The target is a putative pterin-4-alpha-carbinolamine dehydratase from Alphaproteobacteria: MAREKLGQEELKSALDALGGWTLAADGLSMQRSFVFKNFSEAFAFMTRVAMAAEQLDHHPDWSNVYKTVDVTLNTHDAGGLTELDFKLAKRINSYFGS

The starting design is a 79-residue minibinder: SDDDDIDIVLDITASEGPGPEIVIDDELRRDLEDAFDTDDPDLRRRYAAAARRALEQLRRARRRFPGRRLVITQPIRRR

Predicted structure:
Amino acid sequence: MAREKLGQEELKSALDALGGWTLAADGLSMQRSFVFKNFSEAFAFMTRVAMAAEQLDHHPDWSNVYKTVDVTLNTHDAGGLTELDFKLAKRINSYFGS
Amino acid sequence: SDDDDIDIVLDITASEGPGPEIVIDDELRRDLEDAFDTDDPDLRRRYAAAARRALEQLRRARRRFPGRRLVITQPIRRR
Repeated sequence: MAREKLGQEELKSALDALGGWTLAADGLSMQRSFVFKNFSEAFAFMTRVAMAAEQLDHHPDWSNVYKTVDVTLNTHDAGGLTELDFKLAKRINSYFGS
Repeated sequence: SDDDDIDIVLDITASEGPGPEIVIDDELRRDLEDAFDTDDPDLRRRYAAAARRALEQLRRARRRFPGRRLVITQPIRRR
């Protein structure tokens, strides 16, 4: 299980490979805002993300206002970012742009 | 089984001021149903039922907060 906090070199490499996410100032979470054409696309996106989160048993801190979805990821028990955060973020990225 | 029921439970509030009207039509229903990409027919049927219940929650929120901008969190949980 990839629940250990990533080291700085691994974190930098993973962020570069992932694309689109911004590291928080404290380095313990990452966030991305997704903007869609309309509410229908934003809501469908949230539904896909919710299913991925259930499958991974790892859930984002997120909200939707109309066509914008704001997503923040961290692993609280690890005190930072883990491979689970990046696995979920990669799936989230794949649902955006399709 | 009831233990495996999946539901979309929306935590919907309204922000200050007016907001765009959310259109709840067949396109939204189709998009939501297509978001549950599975080839298990029993699971797909349960997702479709969950999608219909989620749309009813959106309709109720629109009536409760007419003309208001809606804020949605926690879109899915199990019963």

The site pairs a target helix, running from Phe39 to Glu54, with a strand from Trp62 to Val65. The binder's first helix lays Leu28, Asp31, Leu32 and Ala35 along the target helix, while its Leu10 and Leu58 join Leu32 around target Phe43. Its second strand follows the target strand, with backbone hydrogen bonding between binder Ile72 and target Asn64.

All structures and effects described here are model predictions, untested by experiment. Each mutant is built on the best design so far, the incumbent, and compared with it.

## Mutant 1: first helix and second strand

L28Q/D34E/P75V/I76W is predicted to weaken binding. In the incumbent, Leu28 rests on target Ser40, Pro75 on Met46 and Trp62, and Ile76 on Ala50, while Asp34 only grazes Arg48. The mutant has no reliable pose. Tryptophan may be too bulky opposite Ala50, but the four swaps cannot be separated.

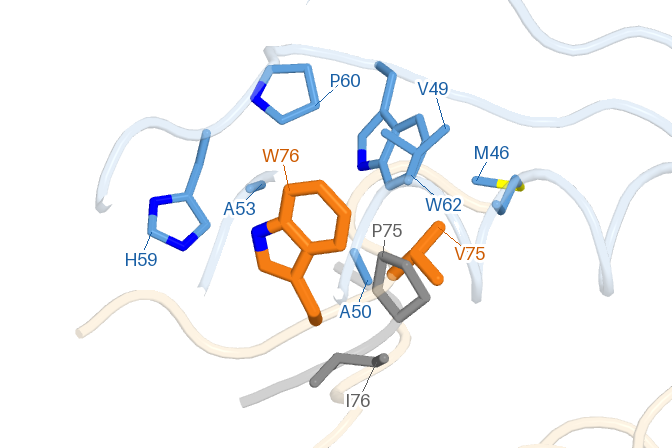
I76W and P75V near target Met46, Ala50 and Trp62, with old side chains gray, new ones orange and target residues blue. Throughout, dashed lines are the polar contacts of just the one model drawn; a bond that most other predictions lack is treated as absent in the text.

## Mutant 2: positions 10, 20, 28 and 69

Predicted binding is reduced with L10M/P20F/L28H/R69M. The original side chains meet target Phe43, Tyr66, Ser40 and Val65, respectively, so both halves of the site are altered at once. The new binder cannot be placed with confidence, leaving the responsible swap unknown.

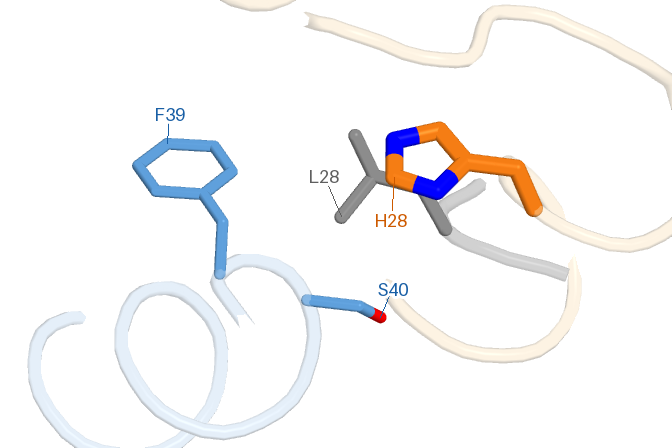
L28H beside target Phe39 and Ser40, with the mutant laid onto the incumbent's pose.

## Mutant 3: Leu32 and Val71

L32F/V71S lowers predicted binding. Binder Leu32 sits against target Phe43 and Thr47, and Val71 against Val65. A phenyl ring might crowd the helix, and serine offers Val65 less nonpolar surface, but without a dependable pose both ideas remain conjecture.

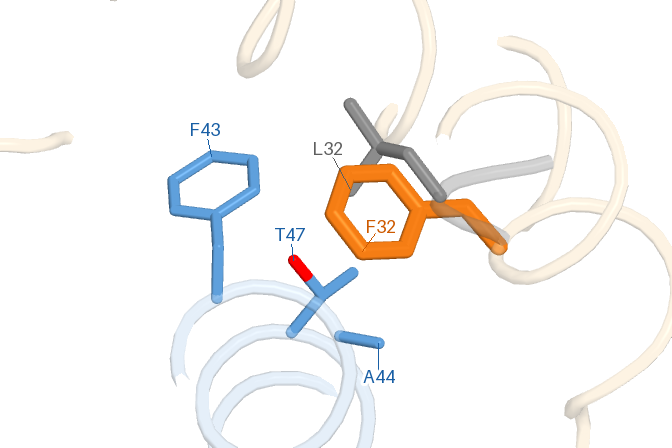
L32F next to target Phe43, Ala44 and Thr47.

## Mutant 4: Leu32 and Ile72

With L32F/I72L, predicted binding is again reduced. Binder Ile72 links the two halves of the site, its side chain touching target Phe39 while its backbone pairs with Asn64. Leucine keeps the size but loses the beta branching that suits a strand. That could matter, as could the phenylalanine; the mutant's placement is uncertain.

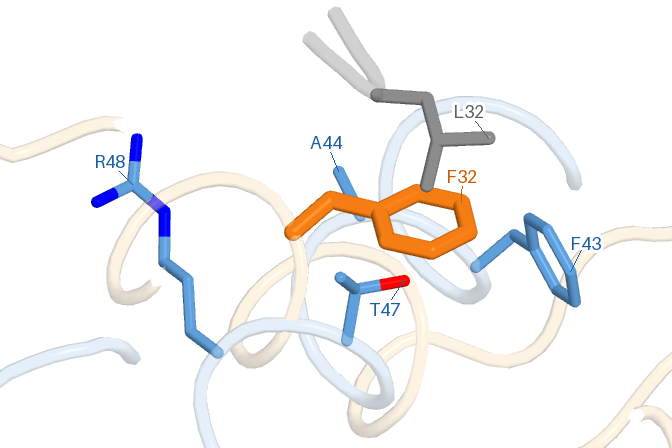
L32F superposed on the incumbent's pose, near target Phe43, Thr47 and Arg48.

## Mutant 5: positions 10, 20, 70 and 76

L10A/P20I/L70Q/I76H is expected to weaken binding. Alanine shortens a side chain that reaches target Phe43, and histidine brings a polar ring toward Ala50. The binder also gives up the proline against target Tyr66 and a leucine that brushes the target strand. Poorer hydrophobic packing is plausible, though no clear pose emerges to confirm it.

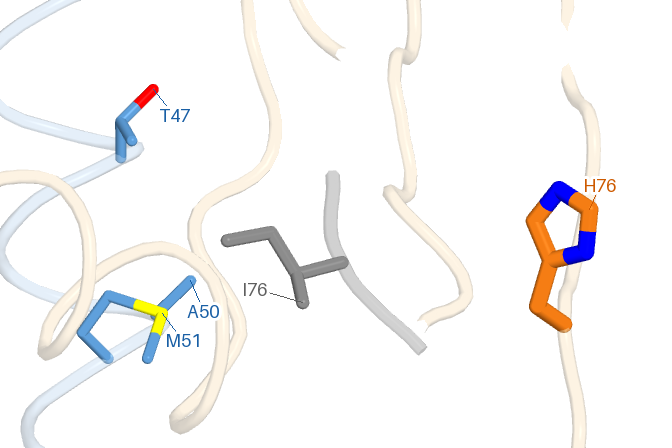
I76H placed on the incumbent's pose, facing target Thr47, Ala50 and Met51.

## Mutant 6: lysine at 72

Predicted binding is sharply reduced by L32F/I72K. There is no trustworthy pose, but this mutant differs from mutant 4 only in having lysine rather than leucine at 72. The larger drop therefore points to lysine, probably because a charge is poorly suited to lying against target Phe39.

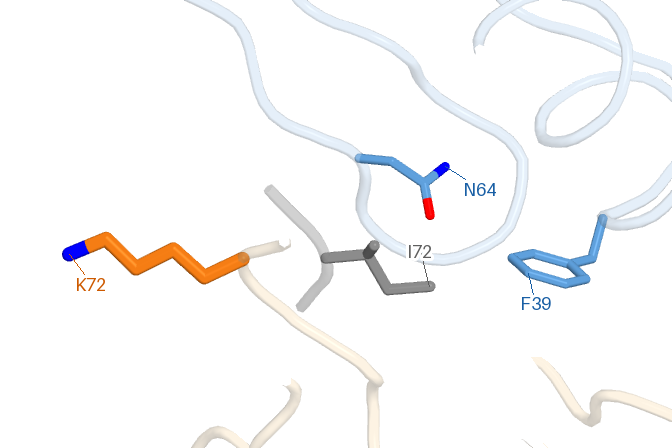
I72K overlaid on the incumbent's pose, beside target Phe39 and Asn64.

## Mutant 7: first strand and both helices

L10M/L28Q/D34Q/Y47I reduces predicted binding. In the incumbent, Leu10, Leu28 and Tyr47 contact target Phe43, Ser40 and Met51, respectively, and Asp34 is marginal. The new contacts cannot be read reliably. A more polar residue at 28 also appears in mutants 1 and 2, which makes it a suspect, although it never comes alone.

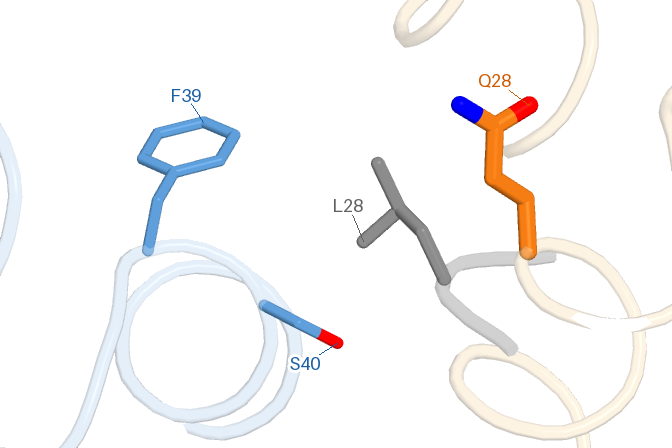
L28Q near target Phe39 and Ser40, shown on the incumbent's pose.

## Mutant 8: a loop, Asp31 and Val71

G17E/P18D/D31N/V71T is predicted to strengthen binding and becomes the incumbent. Binder positions 17 and 18 have no persistent target contact before or after. Asn31 keeps aspartate's hydrogen bond to target Ser40 without the charge, and Thr71 keeps valine's branched shape and its contact with target Val65. Binder Leu28 now also reaches target Phe39. The conservative interface swaps may allow a closer fit, but an indirect effect of the loop is also possible.

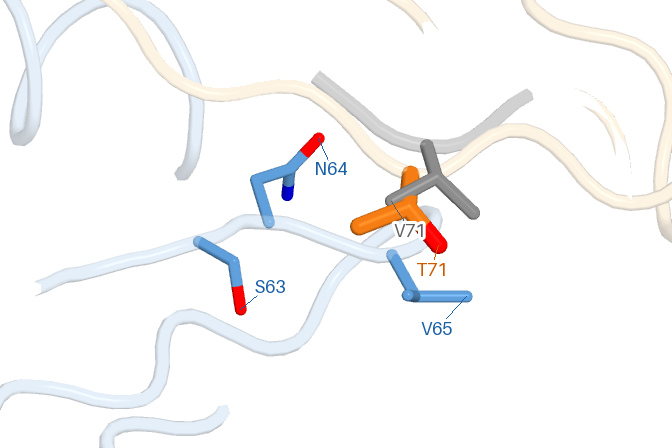
V71T alongside target Ser63, Asn64 and Val65.

## Mutant 9: two prolines

With P66A/P75S, predicted binding is greatly improved, and both swaps are carried forward. Binder position 66 makes no steady contact as either residue. Pro75 has already lost its starting contacts in the incumbent, and Ser75 merely grazes target Ala50.

The notable change is next door, where binder Gln74 now hydrogen-bonds to the backbone of target Phe43 and lies against Thr47. Meanwhile, binder Leu28 leaves target Phe39, and Ala35 leaves Ala44. Proline restricts the backbone and lacks an amide hydrogen, so removing it from the strand may let Gln74 settle against the helix, though P66A could contribute too.

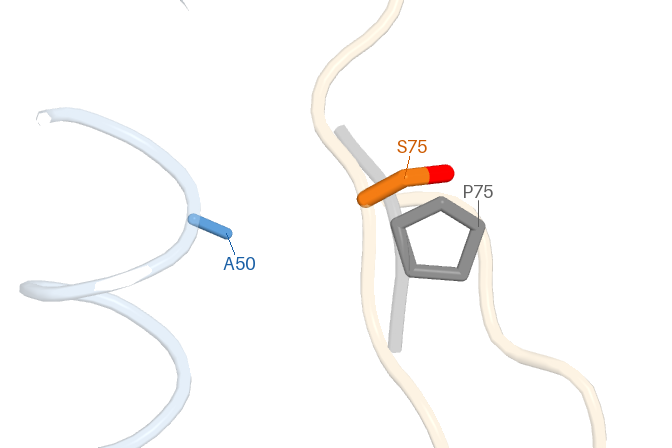
P75S with target Ala50.

## Mutant 10: Glu27 and Thr73

E27H/T73Y weakens predicted binding. Binder Glu27 hydrogen-bonds to target Asn38 and touches Ser40, despite the nearby negative charge of Glu41; histidine loses that bond and only skims the surface. At binder position 73, tyrosine trades threonine's contact with target Ser63 for one with Trp62. Either change could account for the loss.

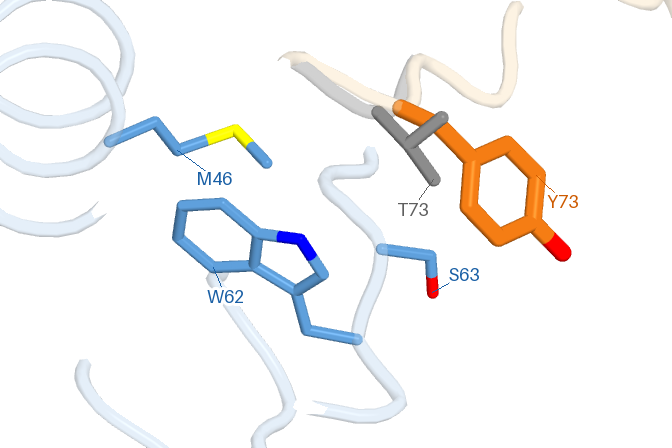
T73Y near target Met46, Trp62 and Ser63.

## Mutant 11: Leu58 and Gln74

L58I/Q74F is predicted to weaken binding greatly. Binder Ile58 retains leucine's contacts with target Phe39 and Phe43. Phe74 meets target Phe43, Met46 and Trp62 and gains a backbone hydrogen bond to Trp62, but loses glutamine's bonds to Thr47 and the Phe43 backbone.

Packing shifts elsewhere too: binder Leu55 replaces Leu10 against Phe43, while Glu27 and Ala35 lose their packing with target Ser40 and Thr47. The likeliest reading is that a ring cannot replace glutamine's polar anchoring, although L58I may share the blame.

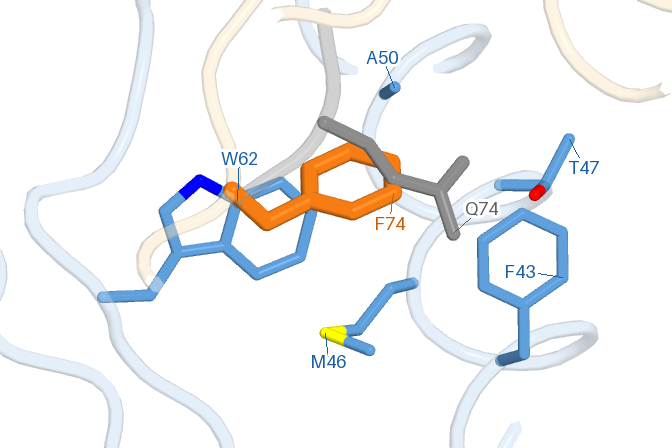
Q74F among target Phe43, Met46, Thr47 and Trp62.

## Mutant 12: loops and second strand

Predicted binding falls with P20D/F36V/T71R/I72F. Binder Asp20 still meets target Tyr66, Arg71 adds a hydrogen bond to Ser63, and Phe72 adds contact with Phe43 while keeping the backbone pairing. However, Val36 hardly reaches target Met51, whereas Phe36 covers both it and Thr47. Losing that cover may outweigh the extra strand contacts.

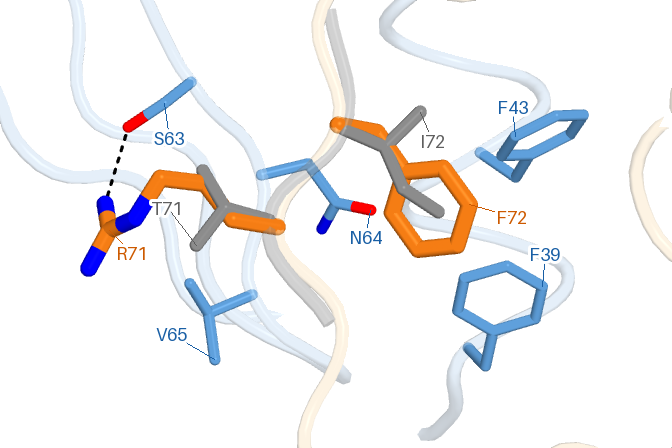
I72F and T71R with target Phe39, Phe43 and Ser63 through Val65.

## Mutant 13: positions 8, 27, 28 and 58

I8L/E27K/L28R/L58H brings a large reduction in predicted binding. In the incumbent, Leu28 and Leu58 both lie against target Phe43, with Leu58 also covering Phe39; Glu27 bonds to Asn38 and Ile8 just brushes Thr47. No convincing pose remains. Arginine and histidine are probably poor replacements for leucines around these aromatic rings.

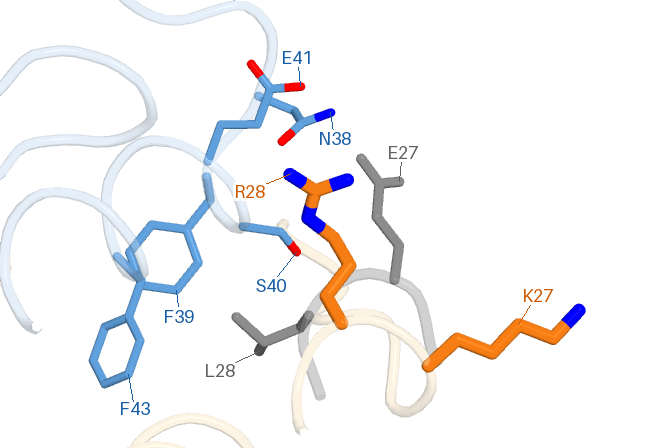
L28R and E27K near target Asn38, Ser40, Glu41 and Phe43.

## Mutant 14: Tyr47 and Leu70

For Y47T/L70S, predicted binding is strongly reduced. The binder's new threonine still touches target Met51, Ser70 loses only leucine's glancing contacts with target Asn64 through Tyr66, and binder Glu27 even gains a salt bridge to target Lys37. These contacts do not explain so large a drop. Leu70 may instead support the binder's own fold.

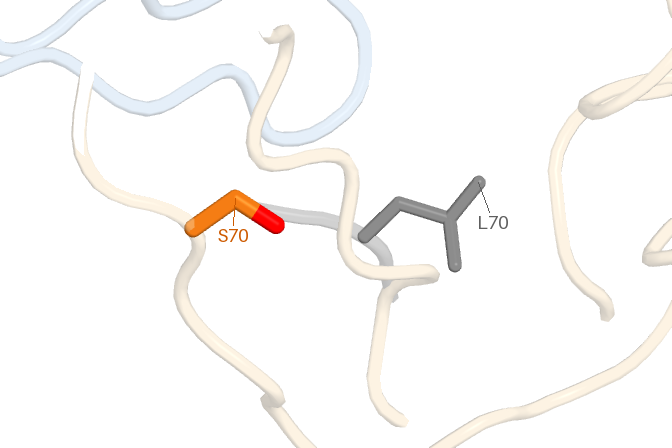
L70S with the old binder laid onto the new pose and no target residue close enough to draw.

## Mutant 15: positions 8, 27, 35 and 70

I8T/E27T/A35D/L70Q is predicted to weaken binding substantially. Binder Ala35 fits against target Thr47 and Arg48, where aspartate may lack room despite the nearby positive charge. Glu27's bond to target Asn38 is also at stake, and polar replacements for binder Ile8 and Leu70 could loosen the fold. The pose is too uncertain to distinguish these explanations.

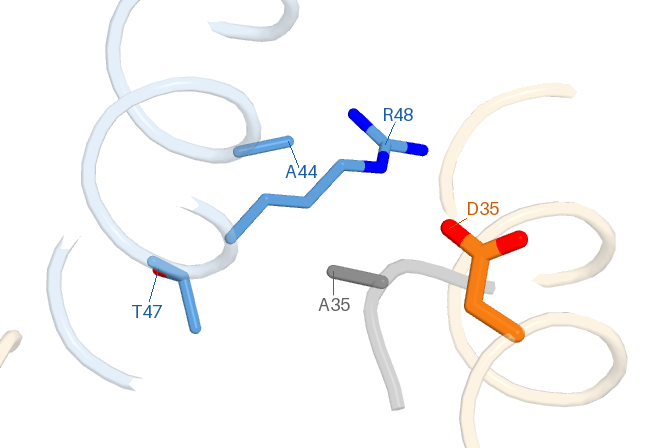
A35D on the incumbent's pose, opposite target Ala44, Thr47 and Arg48.

## Mutant 16: Glu27 and Tyr47

E27D/Y47E leaves predicted binding essentially unchanged, and the incumbent stays. The shorter Asp27 loses the bond to target Asn38, and Glu47 no longer contacts target Met51, while binder Gln74 gains a backbone hydrogen bond to target Trp62. Either the lost contacts matter little or the new bond compensates. This also cautions against blaming positions 27 and 47 for the earlier losses.

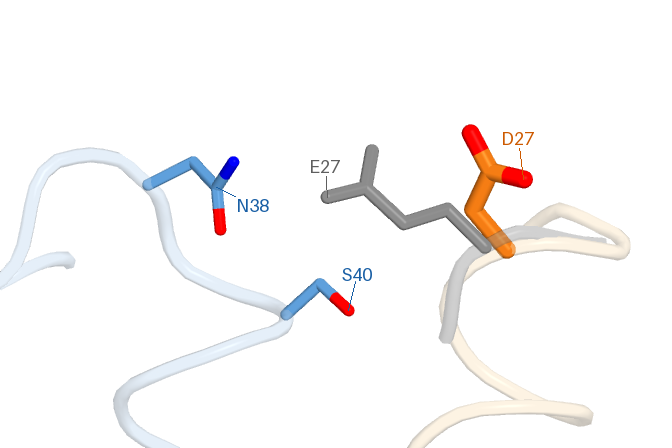
E27D beside target Asn38 and Ser40.

## Mutant 17: Leu32 and Ile76

Predicted binding is reduced with L32F/I76L. Binder Phe32 keeps leucine's contacts with target Phe43 and Thr47, while Leu76 holds Ala50 and Met51 but loses Glu54. Binder Leu28 regains target Phe39 and Glu27 no longer sits close to Glu41, so the contacts give no clear explanation. Every mutant carrying L32F fares worse, which implicates it without isolating it.

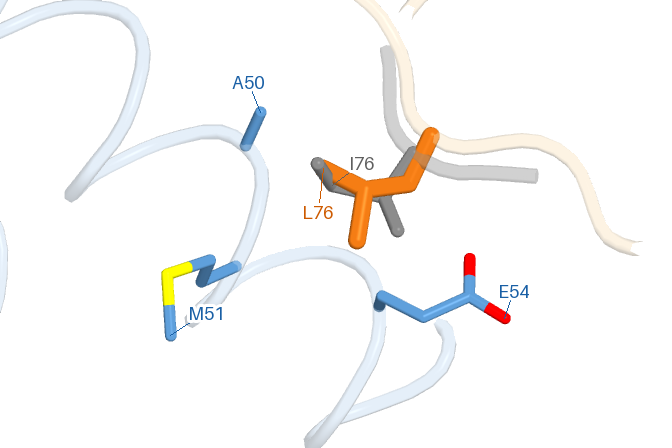
I76L facing target Ala50, Met51 and Glu54.

## The resulting design

The best design is mutant 9, which carries G17E/P18D/D31N/P66A/V71T/P75S relative to the start. Its predicted binding is greatly improved, and its interface is modelled with confidence.

Its sequence is: SDDDDIDIVLDITASEEDGPEIVIDDELRRNLEDAFDTDDPDLRRRYAAAARRALEQLRRARRRFAGRRLTITQSIRRR

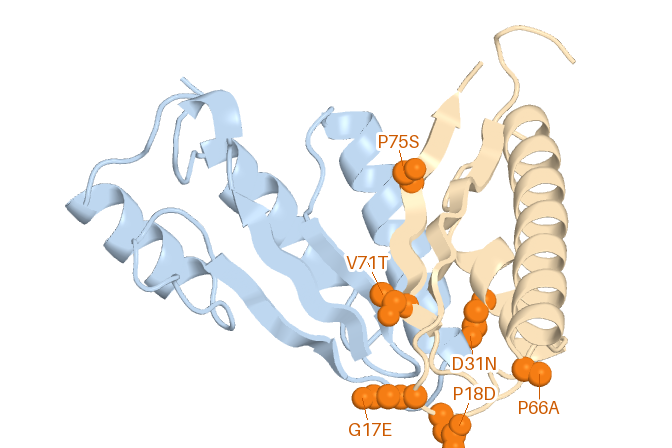
The final complex, with the target pale blue, the binder pale orange and side chains that differ from the start as orange spheres.

## What this target wants

The predictions favor aliphatic cover for target Phe39 and Phe43, supplied by binder Leu10, Ile22, Leu28, Leu32, Leu58 and Ile72. Farther along the target helix, they favor a small Ala35 against Thr47 and Arg48, an aromatic Phe36 over Thr47 and Met51, and a branched Ile76 against Ala50, Met51 and Glu54.

Polar contacts appear to position this packing. Binder Gln74 bonds to target Thr47 and the Phe43 backbone, Asn31 bonds to Ser40, and the Ile72 backbone pairs with Asn64, beside a beta-branched Thr71 on Val65. The largest predicted gain comes from replacing binder prolines 66 and 75 together, while the contacts of binder Glu27 and Tyr47 seem more negotiable.

The predictions argue most directly against lysine at binder position 72. With less certainty, since the swaps come in groups, they also disfavor polar residues at 28, 58 and 70, phenylalanine at 32 or 74, aspartate at 35 and a smaller side chain at 36.